# Nanobody changes against a fibronectin type-III domain of human PTP beta

The target was a fibronectin type-III domain of human receptor-type tyrosine-protein phosphatase beta.

Target sequence: VPDKVQGVSVSNSARSDYLRVSWVHATGDFDHYEVTIKNKNNFIQTKSIPKSENECVFVQLVPGRLYSVTVTTKSGQYEANEQGNGRTIPEPVKDLTLRN

Starting nanobody (VHH): EVQLVESGGGLVQPGGSLRLSCAASGVSLSYGTVGWFRQAPGKGREFVATHNKNSYADRTNYADSVKGRFTISRDNAGNSVYLQMNSLRAEDTAVYYCLFQDVGDSPYYRSRQYWGQGTQVTVSS

This is the structural model for those sequences.
């Protein structure tokens, strides 16, 4: 069974349509990562990420929305995962100085 | 230049305690992942503890082998992370490494990992 990643972080980089997912590399032997992002409205998207990378980016996301993220370490038929959460910034209005 | 400098290792008897420190310079430890990993001779590096903090998460994880005995903590004012190790056992003997991974807070910059040089912990009679 492969080791799971640690430190799953989700950052919006002050964007309303973007999330960056990063993690500490899994230790030990494994093939690659799969990163899945979901929201409460049955949105789901998965990316396959090489073992040499420790981040990926999701774009064209819904503003102001909470997403759950799972980073899965894959080794043949075995896997282990860790979770994180992130929220995109709400959609900007034309008069941004009135918000917040 | 980013530096992580571990200290507090040493020789201790089984059942004893040690507190490891990791002082950071060149980077703030306010957000992101801090942690401790260890490597015994002839073995791969293994996870010990992490504290992952961002705007939407504040999560601490421990390896099963250290739960209840080790405590990670983060001191933002001192820009440091600590590992309190209690009830030490011979199998805890290893070089302990401090980790920091930033959050990658720009679409133009990747997140980066930084490791310290390590501090030796030896648990022996």
């Amino acid at each position: 069974v492969p080791d799971k990643v640690q430190g799953v972080s989700v950052s919006n980089s002050a964007r309303s349509d973007y999330l960056r997912v990063s993690w500490v590399h899994a230790t030990g032997d494994f093939d690659h990562y799969e990163v899945t992002i979901k929201n409460k409205n049955n949105f789901i998207q998965t990316k396959s990420i090489p073992k040499s990378e420790n981040e990926c980016v999701f774009v064209q996301l819904v503003p102001g929305r909470l997403y759950s993220v799972t980073v899965t370490t894959k080794s043949g038929q075995y896997e282990a995962n860790e979770q994180g959460n992130g929220r995109t910034i709400p959609e900007p209005v034309k008069d941004l100085t009135l918000r917040n | 230049e980013v530096q992580l400098v571990e200290s507090g290792g040493g020789l201790v008897q089984p059942g004893g305690s040690l507190r490891l420190s990791c002082a950071a310079s060149g980077v703030s430890l306010s957000y992101g992942t801090v942690g401790w990993f260890r490597q015994a001779p002839g073995k791969g590096r293994e996870f010990v503890a992490t504290h992952n903090k961002n705007s939407y998460a504040d999560r601490t994880n421990y390896a099963d082998s250290v739960k209840g005995r080790f405590t990670i903590s983060r001191d933002n004012a001192g820009n440091s992370v600590y590992l309190q190790m209690n009830s030490l056992r011979a199998e805890d003997t290893a070089v302990y490494y401090c980790l920091f991974q930033d959050v990658g807070d720009s679409p133009y910059y990747r997140s980066r990992q930084y490791w310290g040089q390590g501090t030796q912990v030896t648990v022996s009679s």

The site lay across the target's strands and adjoining loops. The nanobody's CDR2 sat near target Gln6–Ser9 and Glu82–Arg87, while CDR3 reached Arg20–Val24 and Glu53–Glu55. Numbering ran sequentially along each chain, without an antibody scheme.

All structures and outcomes came from structure prediction, and none was measured in a laboratory. Each step changed the nanobody and was compared with the parent sequence, the best design up to that point.

## Step 1: p.Tyr56Asp/p.Pro107Glu

In CDR2, Tyr56 had rested against target Gly86 and Arg87. In CDR3, Pro107 had touched target Tyr18 and made a backbone hydrogen bond to Arg20. Predicted binding was reduced. The variant had no reliable placement, so its contacts could not say which acidic substitution mattered.

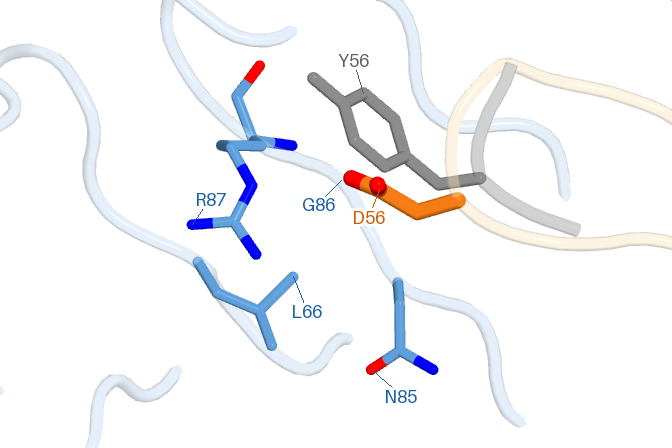
p.Tyr56Asp near target Leu66 and Asn85–Arg87, with the old side chain gray, the new one orange and target residues blue. Dashes in these pictures mark polar contacts in a single prediction; the description keeps to bonds found in a majority of the models.

## Step 2: p.Val103Gln

Val103 in CDR3 had only grazed target Ser9, Ser11 and Arg20. Predicted binding was unchanged, and the parent sequence stayed. Glutamine was similarly loose, brushing target Ser9, Ser11 and Ser22, while binder Ser106 lost its bond to Ser13. Neither side chain seemed to contribute much here.

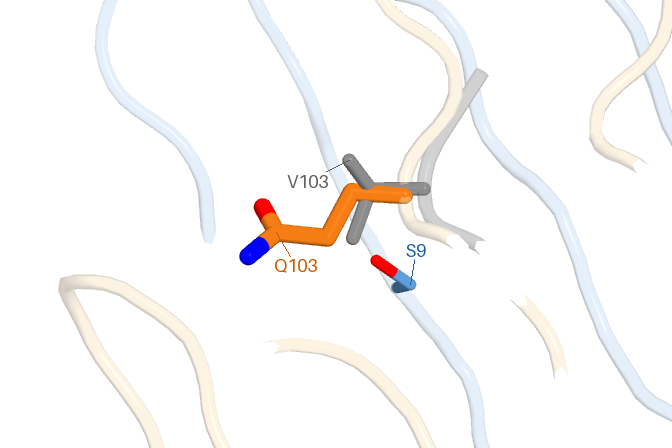
p.Val103Gln beside target Ser9.

## Step 3: p.Tyr56Trp/p.Asp105Leu/p.Gln113Asn

Tyr56 had lain on target Gly86 and Arg87, while in CDR3, Asp105 had skimmed Ser11 and Ser13 and Gln113 had packed against Val24. The combination was predicted to be strongly deleterious. No dependable complex emerged, and the three changes could not be separated.

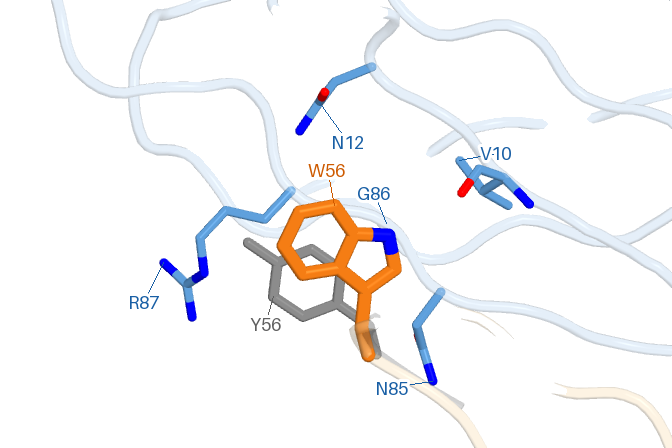
p.Tyr56Trp laid onto the earlier design's pose, with target Val10, Asn12 and Asn85–Arg87.

## Step 4: p.Gln113Tyr

Gln113 had leaned on target Val24. With tyrosine there, the nanobody was predicted to bind much worse. Its position on the target became uncertain; a rigid ring may have fitted poorly where a slim, flexible amide had sat.

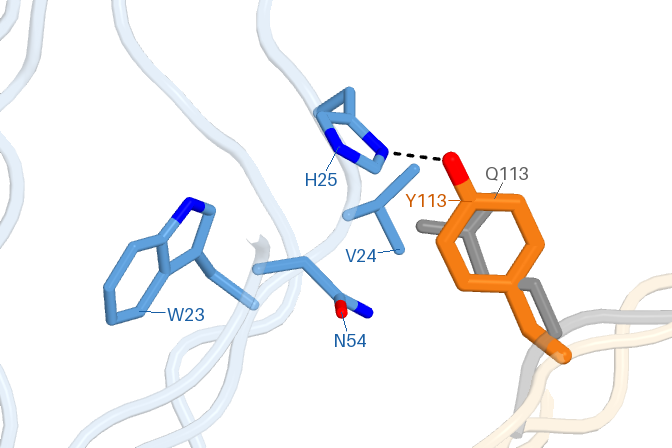
p.Gln113Tyr with target Trp23, Val24, His25 and Asn54.

## Step 5: p.Thr50Tyr

Thr50 in CDR2 had both packed against and hydrogen-bonded to target Gln6. The calculation strongly disfavored the change and gave no trustworthy pose. Tyrosine kept a hydroxyl but carried it much farther out, probably crowding a close contact.

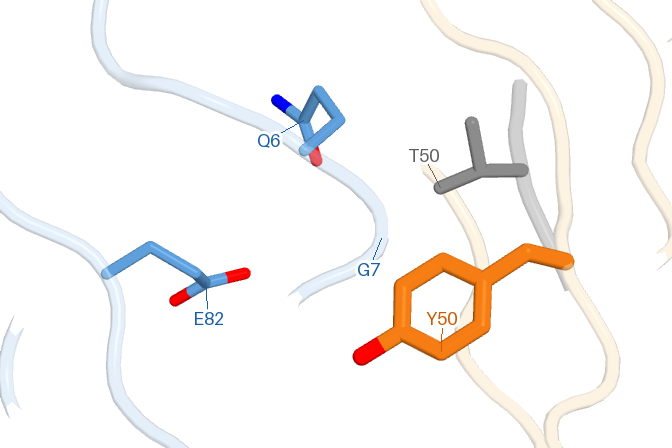
p.Thr50Tyr with target Gln6, Gly7 and Glu82.

## Step 6: p.Ser106Asn

The backbone of CDR3 Ser106 had hydrogen-bonded to target Ser13 and Arg20. Predicted binding was improved, and Asn106 entered the parent sequence. It kept only the bond to Arg20, so the contacts did not explain the gain.

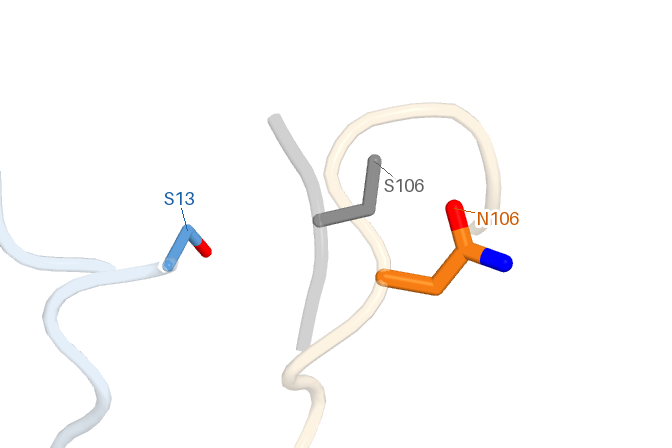
p.Ser106Asn beside target Ser13.

## Step 7: p.Leu99Tyr/p.Gly104Thr

Within CDR3, Leu99 had packed against target Val24, and the backbone of Gly104 had bonded to Arg20. The pair was computed to be highly unfavorable, leaving no credible docked arrangement. Both changes added bulk at contact points, and either could have been responsible.

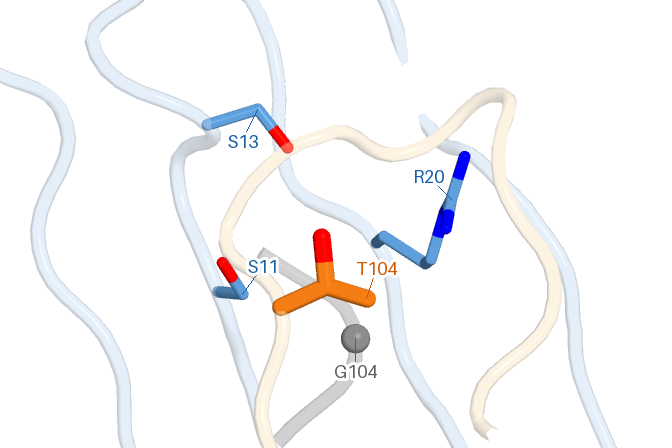
p.Gly104Thr laid onto the earlier design's pose, with target Ser11, Ser13 and Arg20.

## Step 8: p.Asn52Thr/p.Asp102Gln/p.Asp105Asn

Asn52 in CDR2 had packed against target Gly7 and hydrogen-bonded to Ser9 and the Val8 backbone. In CDR3, Asp102 had grazed target Ser22, and Asp105 had bonded to Ser11 and, through its backbone, Ser13. This variant was predicted to bind worse.

Thr52 merely packed against Ser9, Gln102 had no stable partner, and Asn105 just brushed Ser13. Binder Thr50 and Asn61 also lost their hold on target Gln6. The thinner hydrogen-bond network was a plausible cause, though no single change was isolated.

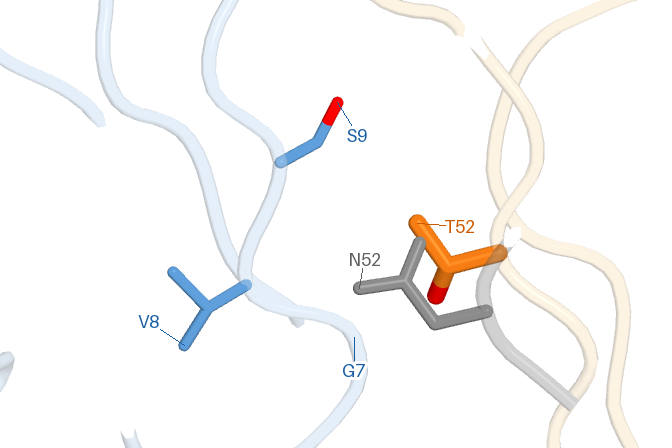
p.Asn52Thr with target Gly7, Val8 and Ser9.

## Step 9: p.Asn52Ser/p.Arg59Thr/p.Val103Ile

Asn52 had engaged target Gly7–Ser9, which Val103 had approached only lightly at Ser9. Arg59 in CDR2 had formed a salt bridge with target Glu82 and a hydrogen bond to the Gln83 backbone. Together the changes were predicted to be deleterious.

Ser52 scarcely reached Gly7, Thr59 made no lasting contact, and binder Asn61 lost its bond to Gln6. New backbone bonds from Ile103 to target Ser9 and Gly104 to Ser13 apparently could not compensate for the shorter CDR2 side chains.

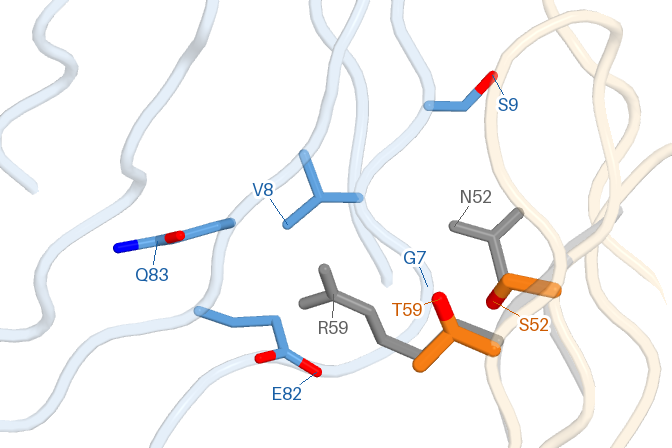
p.Asn52Ser/p.Arg59Thr with target Gly7–Ser9, Glu82 and Gln83.

## Step 10: p.Gly104Ser

Gly104 had made a backbone hydrogen bond to target Arg20. Serine was disfavored by the calculation. That bond disappeared, as did those from binder Thr50 and Asn61 to target Gln6, although other CDR3 residues gained contacts with Ser13, Arg15 and Asn54. The loop may have needed glycine's backbone freedom, which would also fit step 7.

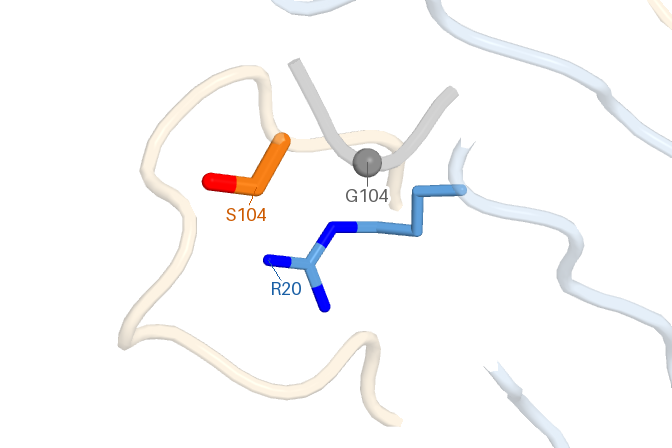
p.Gly104Ser beside target Arg20.

## Step 11: p.Tyr109Asp

Tyr109 in CDR3 had bonded to target Arg20 through its backbone. Predicted binding was sharply reduced, with no settled pose. A backbone bond alone did not explain such sensitivity; the ring may have supported the loop's shape.

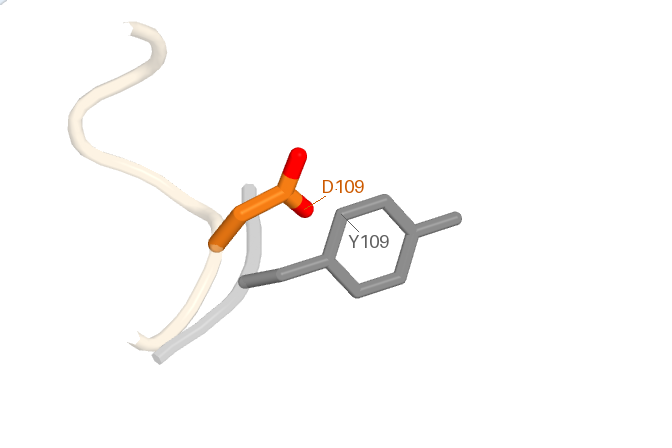
p.Tyr109Asp, with no target residue close enough to be drawn.

## Step 12: p.Gln101Phe/p.Val103Gln

Gln101 in CDR3 had packed against target Val24 and bonded to the Trp23 backbone, while Val103 had skimmed Ser9, Ser11 and Ser22. The pair was computed to be favorable and was carried forward.

Phe101 spread across target Ser22, Trp23 and Val24, and Gln103 packed against and bonded to Ser9. Binder Gln113 gained contacts with Val24 and the His25 backbone, and Tyr56 with Leu66, while Arg59 and Ser111 each lost a hydrogen bond. Since p.Val103Gln alone had been neutral in an earlier parent sequence, the ring's broader packing was the likelier cause, although the two may have cooperated.

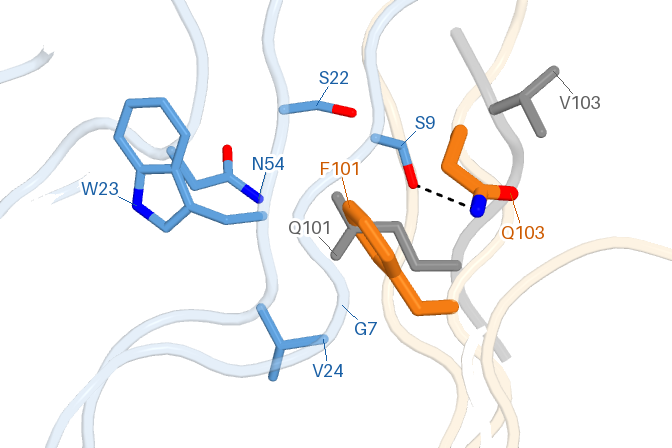
p.Gln101Phe/p.Val103Gln with target Gly7, Ser9, Ser22–Val24 and Asn54.

## Step 13: p.Asn106Ser

Asn106 had held a backbone hydrogen bond to target Arg20. The return to serine was predicted to be neutral, so asparagine remained. Ser106 only brushed target Ser13 and Arg20. The advantage seen in step 6 thus seemed to depend on the surrounding sequence.

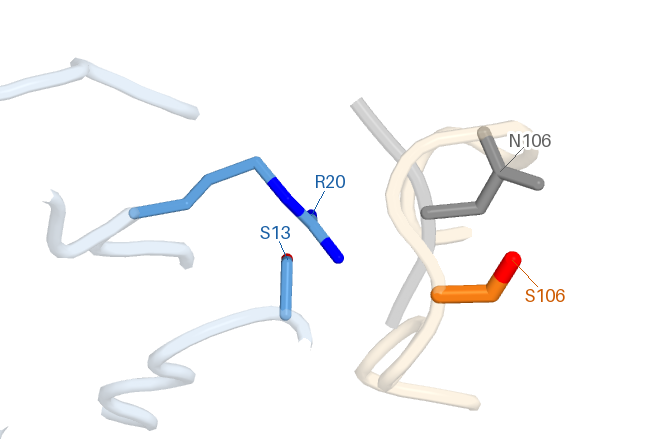
p.Asn106Ser with target Ser13 and Arg20.

## Step 14: p.Tyr56Gly/p.Gly104Ser/p.Pro107Asn

Tyr56 had covered target Leu66 and Asn85–Arg87, Gly104 had bonded to Arg20, and Pro107 had grazed Ser13 and Tyr18. The nanobody was predicted to bind far worse.

Gly56 and Ser104 had no steady partners, and Asn107 hardly reached Arg20. Binder Asn52 and Asn61 lost contacts with target Gln6–Val8, although Gln103 gained a bond to the Gly7 backbone. Lost packing at position 56 may have compounded the cost of Ser104 seen in step 10.

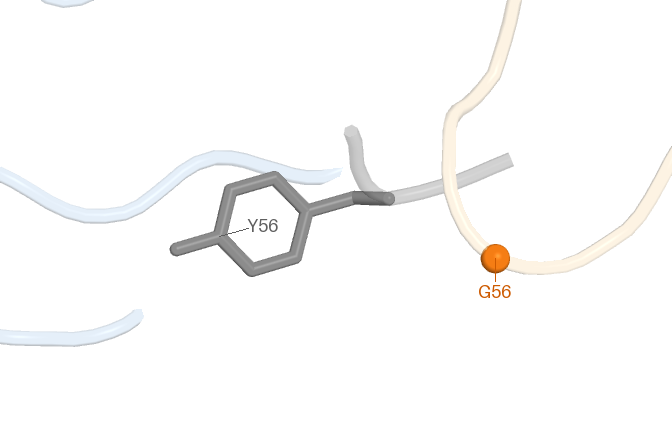
p.Tyr56Gly with the old binder laid onto the new pose and no target residue close enough to be drawn.

## Step 15: p.Phe101Trp/p.Gln113Leu

Phe101 had covered target Ser22–Val24, and Gln113 had touched Val24 and bonded to the His25 backbone. These changes were strongly disfavored by the calculation, and no convincing complex formed. Tryptophan may have been too large, and leucine's side chain could not hydrogen-bond, but their effects were not separable.

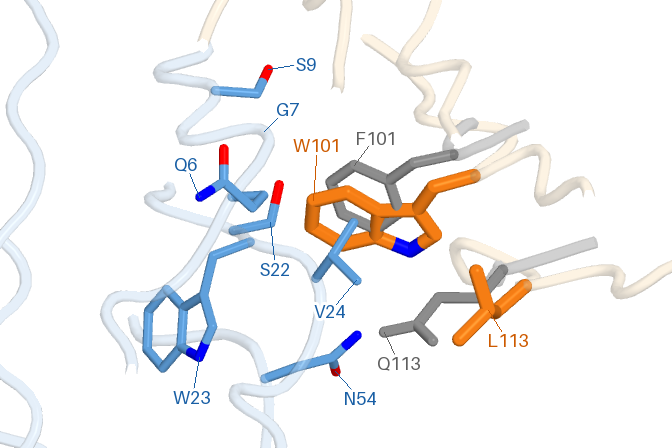
p.Phe101Trp/p.Gln113Leu with target Gln6, Gly7, Ser9, Ser22–Val24 and Asn54.

## Step 16: p.Gly32Asn/p.Tyr56Leu/p.Ala57Asp

Gly32 in CDR1 and Ala57 in CDR2 had made no consistent target contact, whereas Tyr56 had covered Leu66 and Asn85–Arg87. The set was predicted to be beneficial, and all three changes joined the parent sequence.

Asn32 still had no partner, and Leu56 kept packing against target Asn85 and Gly86. Asp57 packed against Gly84 and Asn85 and hydrogen-bonded to both the backbone and side chain of Asn85. Binder Asn106 lost its bond to Arg20. The new polar anchor was a plausible source of the gain, but was never tested alone.

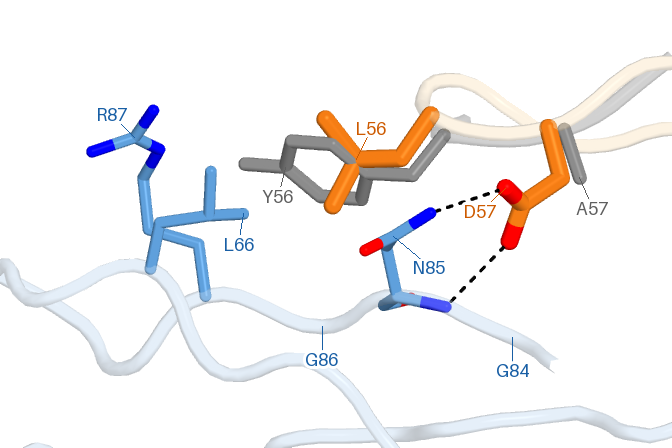
p.Tyr56Leu/p.Ala57Asp with target Leu66 and Gly84–Arg87.

## Step 17: p.Thr50Ser/p.Phe101Gln

Thr50 had packed against and bonded to target Gln6, and Phe101 had lain across Ser22–Val24. Predicted binding was reduced.

Ser50 kept both Gln6 contacts. Gln101 bonded to the target backbone at Gly7 and Val24 and still touched Trp23 and Val24, but no longer covered Ser22. Elsewhere, binder Ser111 and Gln113 lost their bonds to target Asn54 and His25, while Gln103 and Asn106 gained backbone bonds. As in step 12, aromatic packing appeared more useful than extra hydrogen bonds, though a cost from Ser50 could not be excluded.

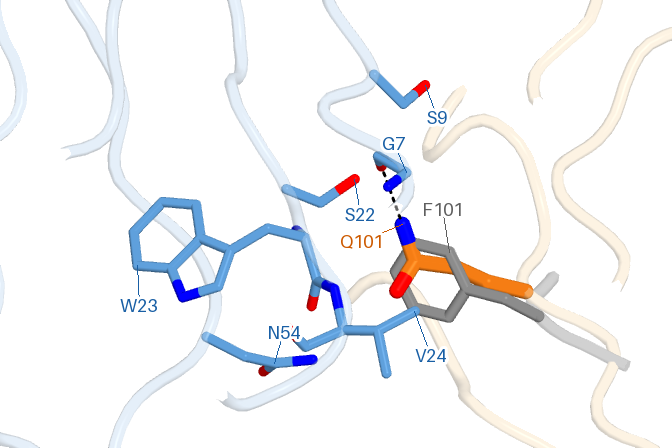
p.Phe101Gln with target Gly7, Ser9, Ser22–Val24 and Asn54.

## Step 18: p.Ser111Tyr

Ser111 in CDR3 had hydrogen-bonded to target Asn54. Tyrosine was computed to be very unfavorable, and the nanobody could not be placed with confidence. The ring probably needed more room than this polar contact allowed.

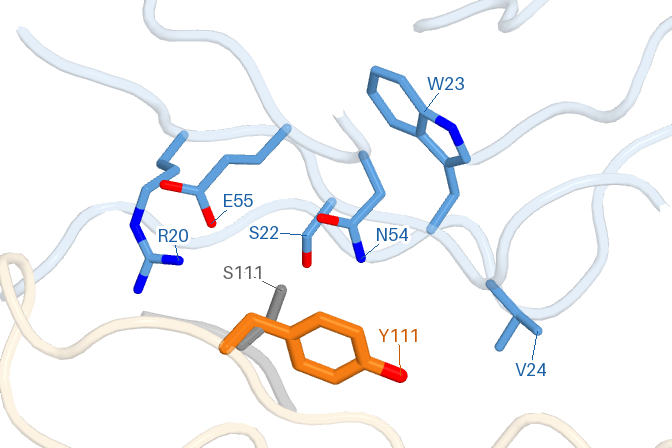
p.Ser111Tyr laid onto the earlier design's pose, with target Arg20, Ser22–Val24, Asn54 and Glu55.

## The resulting design and the target's preferences

The best design came from step 16 and carried p.Gly32Asn/p.Tyr56Leu/p.Ala57Asp/p.Gln101Phe/p.Val103Gln/p.Ser106Asn. It was predicted to bind far better than the starting nanobody, with a confidently modelled interface.

Final sequence: EVQLVESGGGLVQPGGSLRLSCAASGVSLSYNTVGWFRQAPGKGREFVATHNKNSLDDRTNYADSVKGRFTISRDNAGNSVYLQMNSLRAEDTAVYYCLFFDQGDNPYYRSRQYWGQGTQVTVSS

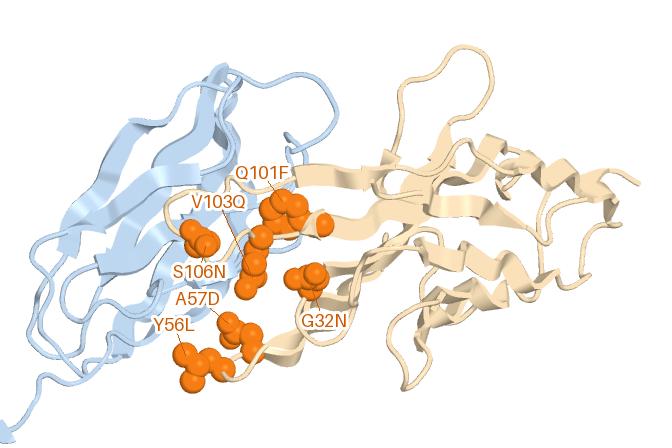
The whole final complex, with the target pale blue, the binder pale orange and side chains that differ from the start as orange spheres.

The predictions favored covering target Val24 and its neighbors with binder Leu99, Phe101 and Gln113: hydrophobic packing beside a flexible amide that reached the His25 backbone. Along target Gln6–Ser9 they favored modest polar side chains, namely Thr50, Asn52, framework Asn61 and, alongside Phe101, Gln103. At target Gly84–Gly86, the preferred design paired a mid-sized hydrophobe, Leu56, with a hydrogen-bond acceptor, Asp57.

The rest of CDR3 was best served by Gly104 against target Arg20, a small Ser111 beside Asn54, and retention of Tyr109. Binder Arg110 formed salt bridges with target Glu53 and Glu55, but its importance went untested.

The calculations argued against tyrosine at binder positions 50, 111 and 113, serine at 104 and aspartate at 109. Less directly, they disfavored combinations that replaced Asn52 or introduced tryptophan at 56 or 101.